The target was a glutaredoxin domain-containing protein from unclassified Candidatus Peregrinibacteria.

Target sequence: MHTCLTMPTFDLYCFPHCVDCEMLKEELRRRKIPFSNHDVSSSAAELTSMKVLTEGIVHFPVLVVDKDTEHIRVAAGLEDAKWLL

Starting antibody Fv: VH: DVQLQESGPSLVKPSQTLSLTCSVTGDSIDDNAWSWIRKFPGNRLEYMGYVYVEDINFYNPSLKSRISITRDTSKNQYYLDLNSVTTEDTATYYCANHNFDYWGQGTLVTVSA VL: DIVLTQSPATLSVTPGNSVSLSCRASQSILEVLHWYQQKSHESPRLLIKYADELESGIPSRFRGRGRGTRFRLSINSVETEDFGMYFCQQGVKQPSTFGGGTKLEIK

Computed backbone of the complex, before any changes:
Amino acid sequence: MHTCLTMPTFDLYCFPHCVDCEMLKEELRRRKIPFSNHDVSSSAAELTSMKVLTEGIVHFPVLVVDKDTEHIRVAAGLEDAKWLL
Amino acid sequence: DVQLQESGPSLVKPSQTLSLTCSVTGDSIDDNAWSWIRKFPGNRLEYMGYVYVEDINFYNPSLKSRISITRDTSKNQYYLDLNSVTTEDTATYYCANHNFDYWGQGTLVTVSA
Amino acid sequence: DIVLTQSPATLSVTPGNSVSLSCRASQSILEVLHWYQQKSHESPRLLIKYADELESGIPSRFRGRGRGTRFRLSINSVETEDFGMYFCQQGVKQPSTFGGGTKLEIK
Repeated sequence: MHTCLTMPTFDLYCFPHCVDCEMLKEELRRRKIPFSNHDVSSSAAELTSMKVLTEGIVHFPVLVVDKDTEHIRVAAGLEDAKWLL
Repeated sequence: DVQLQESGPSLVKPSQTLSLTCSVTGDSIDDNAWSWIRKFPGNRLEYMGYVYVEDINFYNPSLKSRISITRDTSKNQYYLDLNSVTTEDTATYYCANHNFDYWGQGTLVTVSA
Repeated sequence: DIVLTQSPATLSVTPGNSVSLSCRASQSILEVLHWYQQKSHESPRLLIKYADELESGIPSRFRGRGRGTRFRLSINSVETEDFGMYFCQQGVKQPSTFGGGTKLEIK
């Protein structure tokens, strides 16, 4: 038996009370997709990491699928992020 | 094309409840979050709050729990109720989507005895 | 609440000249600052989002820049249709707040 399947990982870069971020979180919860939340408003390191992933684009929410893999996918903005789901 | 249109009374007496309707066409309201903003005489804008799905909303604390924003997806409308108004609530009221890239035309509400 | 301070309050300009409007935040708002134009008897119109992203359909003479606490809106070669109120708005912390506005008027 091969147990090679790893579930996709989802990393969300946002700030508290961002409406588009709350909308994306609700979609993730409705689909039962676990995710890691990264608050860029309280961490310069998180903001820097996000900007590297987006190649400088600052448009929230930022959703990253399979971070730290060769299959990484990055979306900036609610509609692009929903497309990754 | 998303379009928003405010409707409701233009004159409200002090202590009454101000009730406004925003009618949305061109998109379903249950796919988005929807806001109310007001503009006072003298050009000061105030964000009042938004409504989204169940239990996800925000009301500006400056309104001291006088505000309620609700929606009716079957009518594709959302609503503002502002209780216990005073003359300080005289303003032009706008509905808008959460990104503020679509706005209603605005409706002037005067609070006067 | 995050206070946005716009200056100047009024800016008089002859069409064809260029102007720059300032918005200063009381604390860092990252790049989550948006600019609106409002002409008399009209709804606000989104010009620029996220400090420097020009909204579709807005003329390229409008340009935004800034991050953190200091932001500017520039209008190169002002046209007669540009006169009106300009507002900045932060979207990083609830409640979202607006600046007091800059009135752009003909000299």

All structures and binding effects here were predicted from modelled interfaces, not measured.

The first mutant, light-chain p.Gln94Asn (numbered sequentially along each chain), was annotated as affinity-neutral in prediction. This CDR-L3 residue rested against target His17 both before and after. Asparagine keeps the amide on a shorter arm, so the extra reach was apparently dispensable. The starting design remained the baseline.

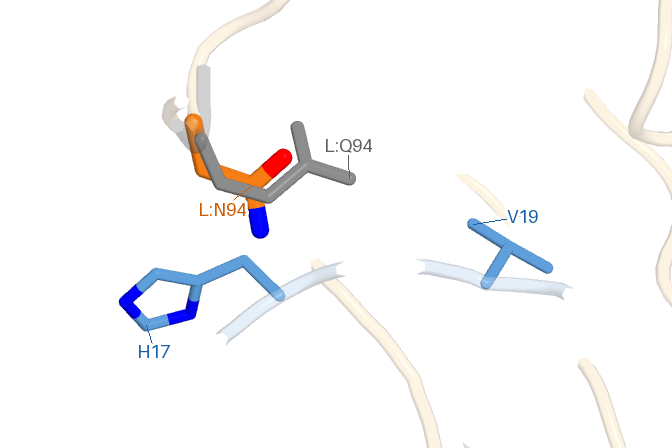
Light-chain p.Gln94Asn with target His17 and Val19; in the close-ups, old side chains are gray, new ones orange and target residues blue. The close-ups each come from a single predicted structure, whose polar contacts are dashed; the text counts only contacts that most of the models share.

If tested, light-chain p.Leu30Val with p.Tyr50Glu was expected to fall far behind the baseline. Leu30 in CDR-L1 had only grazed target Val40, Leu47 and Phe60, whereas Tyr50 in CDR-L2 lay against target His59 and hydrogen-bonded to the Phe60 backbone. The mutant could not be placed reliably. Trading that ring for a carboxylate was the likelier cause, though neither substitution was tried alone.

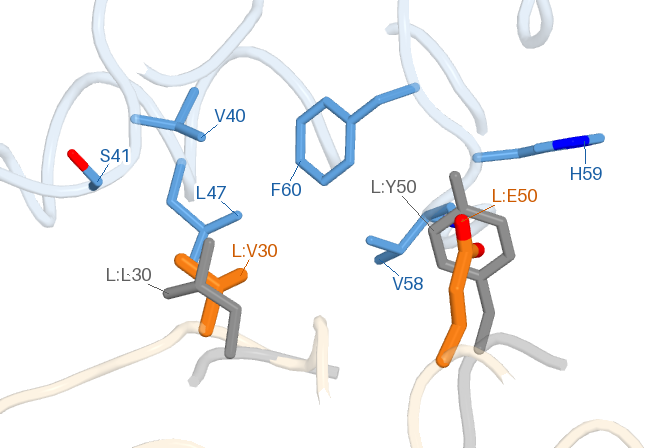
Light-chain p.Tyr50Glu and p.Leu30Val with target Val40, Ser41, Leu47, Val58, His59 and Phe60.

Heavy-chain p.Tyr50Met and p.Tyr52Leu were tried with light-chain p.Tyr50Ser, and modelled binding dropped sharply. The CDR-H2 tyrosines had covered a target helix, Tyr50 at Val19 and Tyr52 at Met23 and Glu26. Three broad aromatic surfaces disappeared at once, and no dependable binding arrangement emerged, so their separate contributions could not be read.

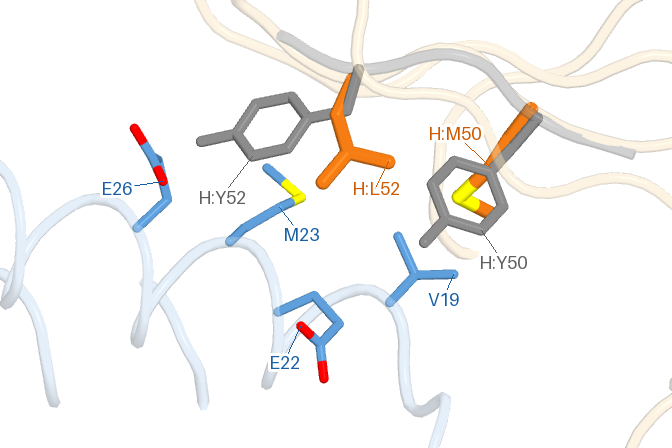
Heavy-chain p.Tyr52Leu and p.Tyr50Met, laid onto the earlier pose, with target Val19, Glu22, Met23 and Glu26.

The mutant combining heavy-chain p.Val53Leu with light-chain p.Glu31Trp and p.Val92Gly was predicted to bind much worse. Heavy-chain Val53 had touched target Glu26. Light-chain Glu31 had formed a salt bridge with target Lys51 and leaned on Val58, while light-chain Val92 met target Phe15. The new geometry was uncertain, but tryptophan cannot pair with a charge as glutamate does, and glycine offers no side chain for packing.

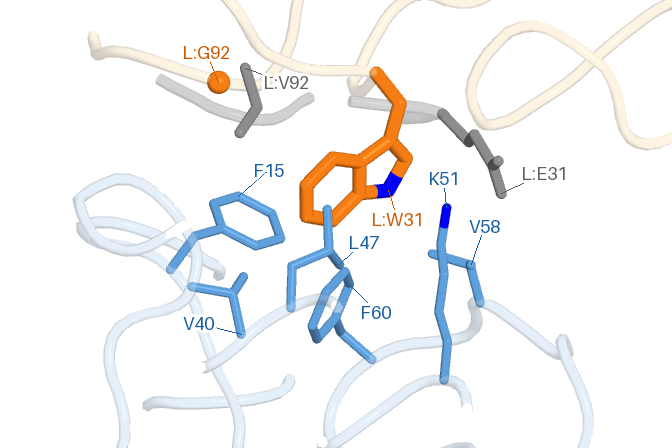
Light-chain p.Glu31Trp and p.Val92Gly with target Phe15, Val40, Leu47, Lys51, Val58 and Phe60.

When heavy-chain p.Ile56Val and light-chain p.Leu30Val and p.Gln94Arg were introduced together, predicted binding weakened. Heavy-chain Ile56 had sat against target Glu26, and the light-chain residues had lain by the target's Phe60 and His17, respectively. Shortening two hydrophobic side chains or adding a long, charged one could each have contributed. Without a trustworthy model of the complex, the cause stayed open.

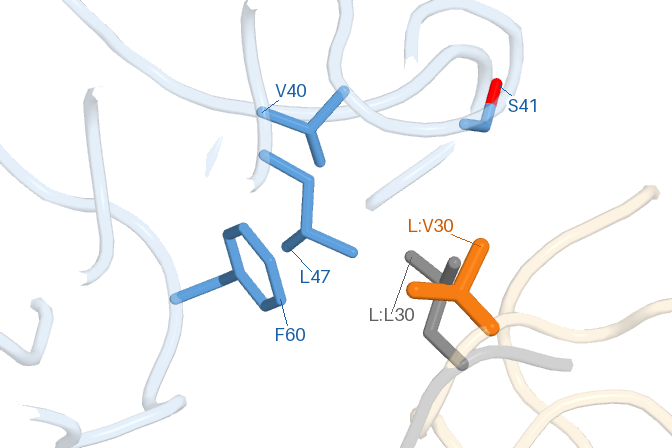
Light-chain p.Leu30Val with target Val40, Ser41, Leu47 and Phe60.

Heavy-chain p.Asn32Met with light-chain p.Glu53Gln was annotated as affinity-enhancing in prediction. Heavy-chain residue 32, in CDR-H1, contacted target Met23 either way, now with a nonpolar side chain. Light-chain Glu53 had scarcely reached target Val58 and His59, but Gln53 hydrogen-bonded to the Val58 backbone and to His59. An amide can donate hydrogen bonds where a carboxylate only accepts, which may explain part of the joint gain. Light-chain Tyr50 also gained packing against target Phe60, while heavy-chain His98 lost it against target Val19. Both substitutions entered the baseline.

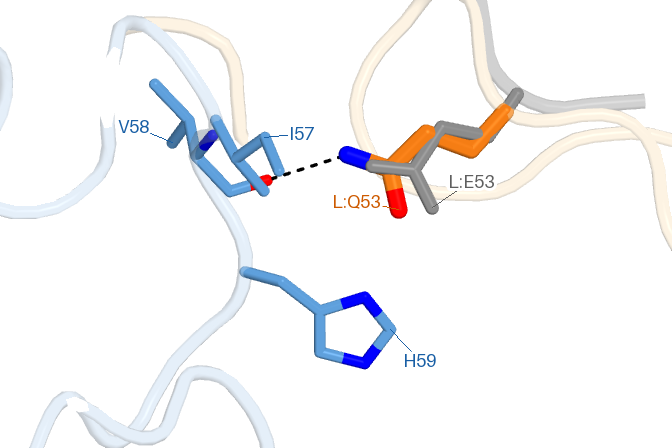
Light-chain p.Glu53Gln with target Ile57, Val58 and His59.

In a test, heavy-chain p.Tyr52Val would be expected to finish well behind this new baseline. Tyr52 had spanned target Met23 and Glu26, and with valine no convincing complex was found. Because this was a single substitution, it showed that the position mattered in its own right. A short, branched side chain presumably could not cover the helix as the ring had.

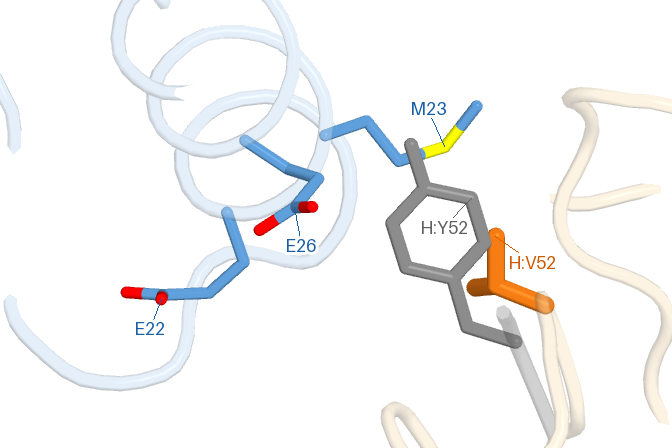
Heavy-chain p.Tyr52Val with target Glu22, Met23 and Glu26.

Heavy-chain p.Phe100Leu was tried with light-chain p.Gln53Thr, and modelled binding fell. Heavy-chain residue 100, in CDR-H3, made no lasting target contact in either form. Light-chain Thr53 hydrogen-bonded to target His59 and nestled against it, but lacked glutamine's bond to the Val58 backbone, perhaps for want of reach. Heavy-chain His98 regained target Val19, while heavy-chain Ile56 lost target Glu26. Neither substitution was kept.

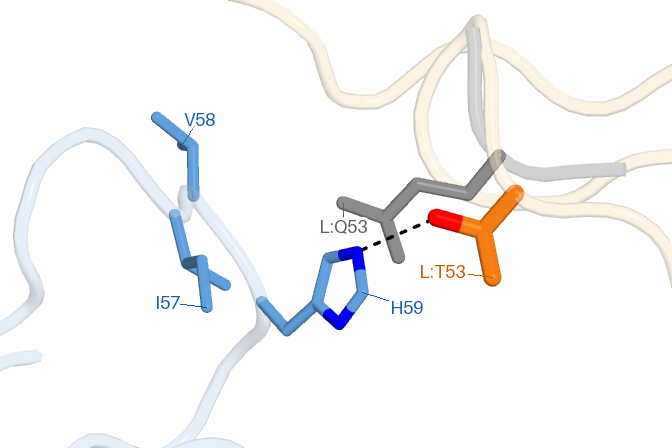
Light-chain p.Gln53Thr with target Ile57, Val58 and His59.

The mutant carrying heavy-chain p.His98Trp and light-chain p.Val32Leu probably bound far worse, according to the model. Heavy-chain His98 had hydrogen-bonded to target Asp20 and touched Met23, while light-chain Val32 fitted against target Phe15 and Phe60. Both replacements were larger, so crowding was a reasonable suspicion, but the predicted structure was too uncertain to confirm it.

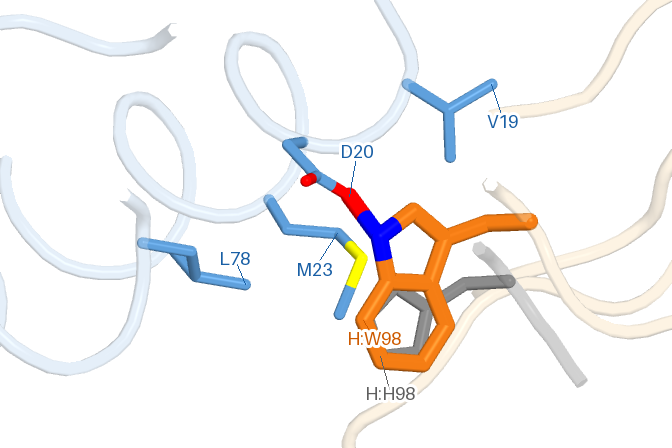
Heavy-chain p.His98Trp with target Val19, Asp20, Met23 and Leu78.

When heavy-chain p.Asn99Tyr was introduced, predicted binding weakened greatly. Asn99 in CDR-H3 had only brushed target Asp20, yet this one substitution left the antibody without a reliable placement. So faint a contact did not explain the loss. Tyrosine may have been too bulky, or may have disturbed the loop that positioned neighbouring His98.

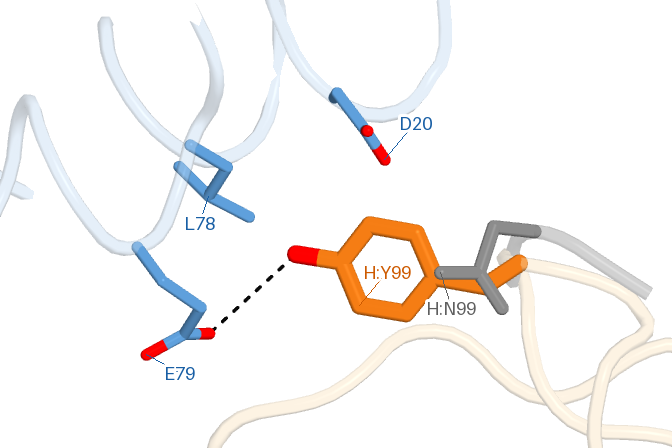
Heavy-chain p.Asn99Tyr with target Asp20, Leu78 and Glu79.

The predicted annotation for heavy-chain p.Asp31Asn and p.Phe100Leu with light-chain p.Val92Phe was affinity-enhancing. Light-chain Phe92 retained valine's contact with target Phe15 and extended to Ser41, plausibly because a ring offers more packing surface. Heavy-chain Asn31 skimmed target Met23, as aspartate had, and now Lys82 too, while Leu100 still had no consistent target contact. Heavy-chain His98 recovered target Val19, and light-chain Gln94 lost a hydrogen bond to the target His17 backbone. All three substitutions joined the baseline, with credit going to the set. Since p.Phe100Leu had now appeared in both a loss and a gain, its own effect was unclear.

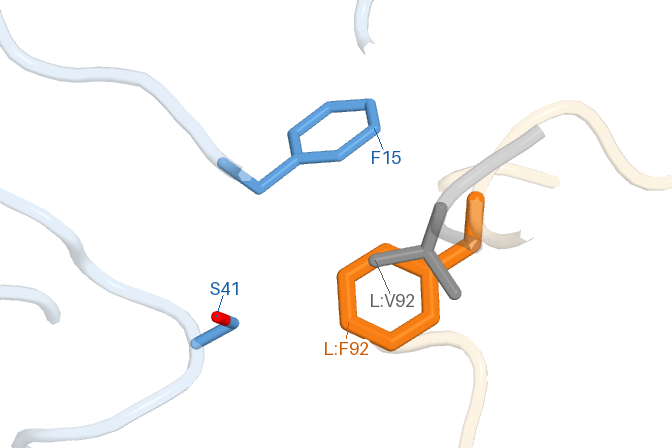
Light-chain p.Val92Phe with target Phe15 and Ser41.

If tested, light-chain p.Gln53Arg was expected to trail the baseline. Glutamine's hydrogen bonds to target His59 and the Val58 backbone were lost. The antibody adopted a different pose, in which Arg53 lay near the like charge of target Arg29. Arginine can also donate hydrogen bonds, so its length or charge, rather than a lack of donors, seemed to be the difficulty.

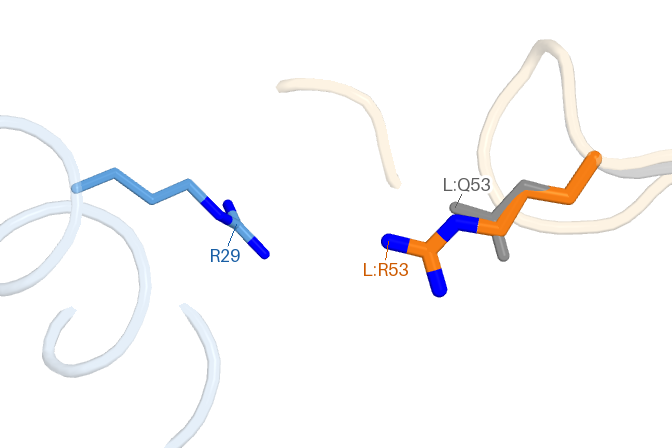
Light-chain p.Gln53Arg with target Arg29, the old binder laid onto the new pose.

Light-chain p.Leu30Phe and p.Phe92Ile were tried together, and modelled binding fell steeply. Leu30 had been marginal to target Val40 and Leu47, and Phe92 had covered target Phe15 and Ser41. In a changed pose, Phe30 met target Glu22 and Glu26, while Ile92 touched Glu22 and made backbone hydrogen bonds with target Cys18 and Val19. These new contacts came with a displaced interface and apparently did not make up for the old one.

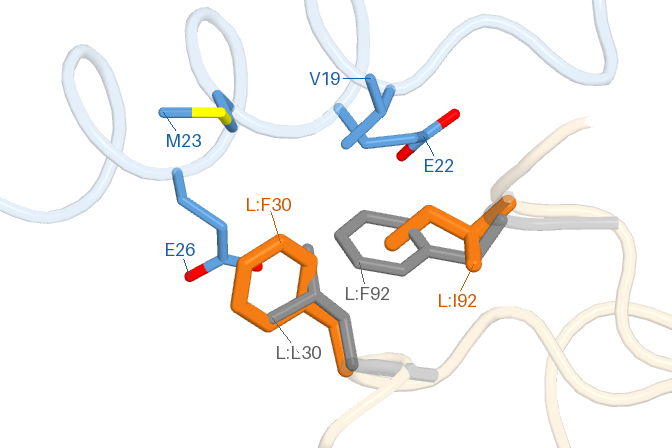
Light-chain p.Phe92Ile and p.Leu30Phe with target Val19, Glu22, Met23 and Glu26, the old binder laid onto the new pose.

The mutant pairing heavy-chain p.Tyr50Phe with light-chain p.Tyr50Leu was predicted to bind much less well. Heavy-chain Tyr50 had rested on target Val19, and phenylalanine removed only its hydroxyl. Light-chain Tyr50 had lain along target Val58, His59 and Phe60 and hydrogen-bonded to the Phe60 backbone, and leucine removed both ring and hydroxyl. That made the light-chain change the stronger suspect, although no secure pose was available to check.

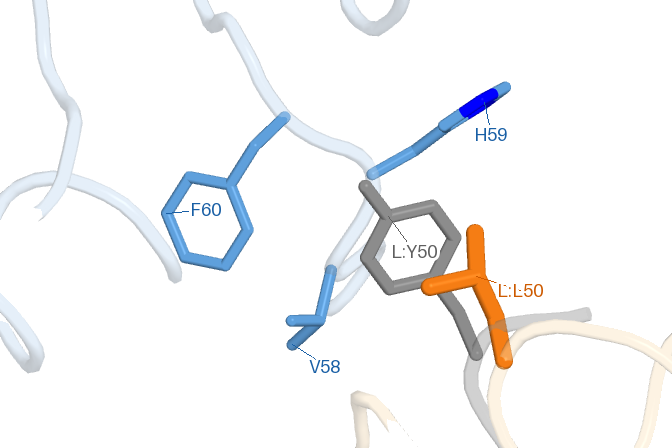
Light-chain p.Tyr50Leu with target Val58, His59 and Phe60.

When light-chain p.Gly91Met and p.Phe92Thr were introduced, predicted binding was greatly reduced. Met91 came no more than lightly against target Phe15, like the glycine before it. Thr92 merely grazed target Phe15 and Pro16, giving up phenylalanine's packing on Phe15 and Ser41, and light-chain Gln53 stopped packing against target His59. A small polar residue seemed a poor partner for Phe15, though replacing glycine could also have strained CDR-L3.

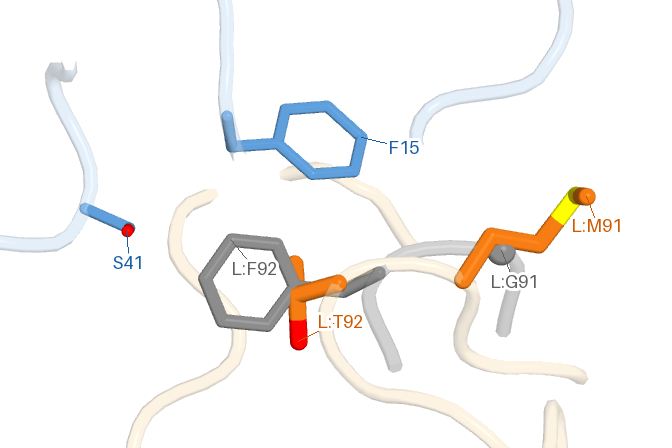
Light-chain p.Phe92Thr and p.Gly91Met with target Phe15 and Ser41.

Heavy-chain p.Ala33Ser with light-chain p.Tyr50Leu and p.Phe92Leu was annotated as strongly affinity-reducing in prediction. Heavy-chain Ala33 had sat at the fringe of target Val19 and Met23. The light-chain substitutions removed the rings facing the target's Val58 to Phe60 loop and its Phe15, and the complex could not be modelled with confidence. This suggested that hydrophobicity alone was insufficient at one or both positions.

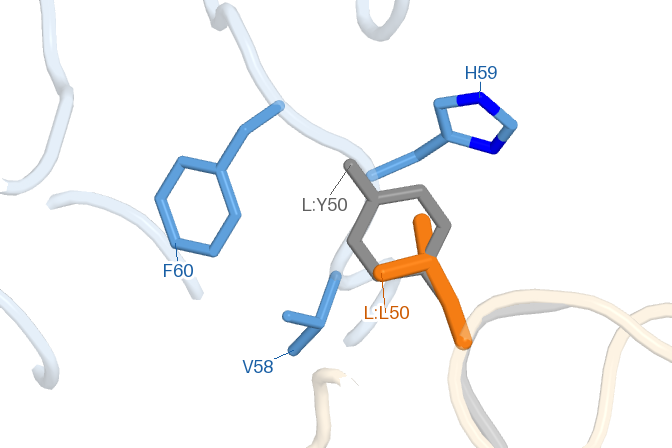
Light-chain p.Tyr50Leu, laid onto the earlier pose, with target Val58, His59 and Phe60.

If tested, heavy-chain p.Val53Asn was expected to come out ahead of the baseline. By then Val53 in CDR-H2 hardly reached target Glu26, whereas Asn53 hydrogen-bonded to it. An amide donor suits a carboxylate better than valine's methyl groups do, a likely reason for the gain. Heavy-chain Ile56 also picked up target Glu22, although heavy-chain Asp55 came close to the like charge of Glu26. The substitution was carried forward.

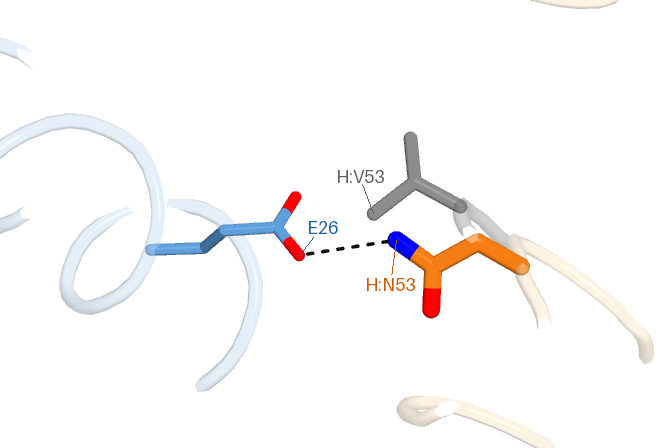
Heavy-chain p.Val53Asn with target Glu26.

That mutant was the best design overall, with a confidently modelled interface and far better predicted binding than the start. It carried heavy-chain p.Asp31Asn, p.Asn32Met, p.Val53Asn and p.Phe100Leu, and light-chain p.Glu53Gln and p.Val92Phe.

Final sequence: VH: DVQLQESGPSLVKPSQTLSLTCSVTGDSIDNMAWSWIRKFPGNRLEYMGYVYNEDINFYNPSLKSRISITRDTSKNQYYLDLNSVTTEDTATYYCANHNLDYWGQGTLVTVSA VL: DIVLTQSPATLSVTPGNSVSLSCRASQSILEVLHWYQQKSHESPRLLIKYADQLESGIPSRFRGRGRGTRFRLSINSVETEDFGMYFCQQGFKQPSTFGGGTKLEIK

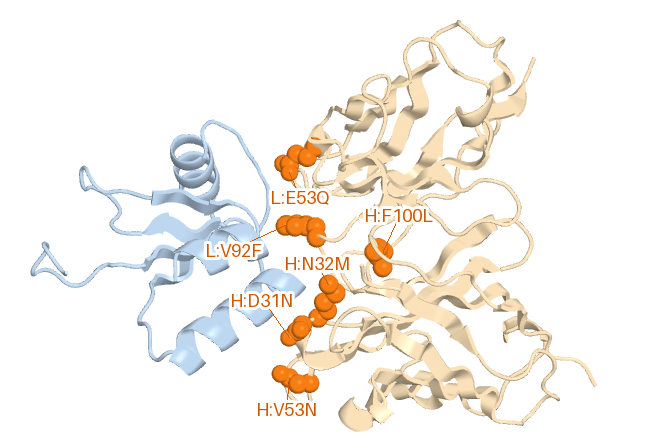
The final complex, with the target pale blue, the binder pale orange and side chains that differ from the start as orange spheres.

Along the target helix from Val19 to Glu26, the predictions favored heavy-chain rings for packing and polar side chains for the acids. Tyr50 covered target Val19, Tyr52 covered Met23, and Ile56 lay against Glu22 and Glu26. His98 and Asn99 hydrogen-bonded to target Asp20, and Asn53 to Glu26. Single substitutions gave the clearest advice: keep the ring at heavy-chain 52, prefer asparagine to valine at 53, and avoid tyrosine at 99.

On the light chain, they favored Tyr50 and the neutral amide of Gln53 against the target's Val58 to Phe60 loop, Val32 and Phe92 against target Phe15, and an acidic Glu31 opposite target Lys51. Residue 94, beside target His17, accepted either amide. Every mutant that replaced light-chain Tyr50 or Phe92 fared far worse, though always with other substitutions present. The predictions thus argued against stripping out these rings, adding bulk near target Asp20, or putting a charged side chain at light-chain 53.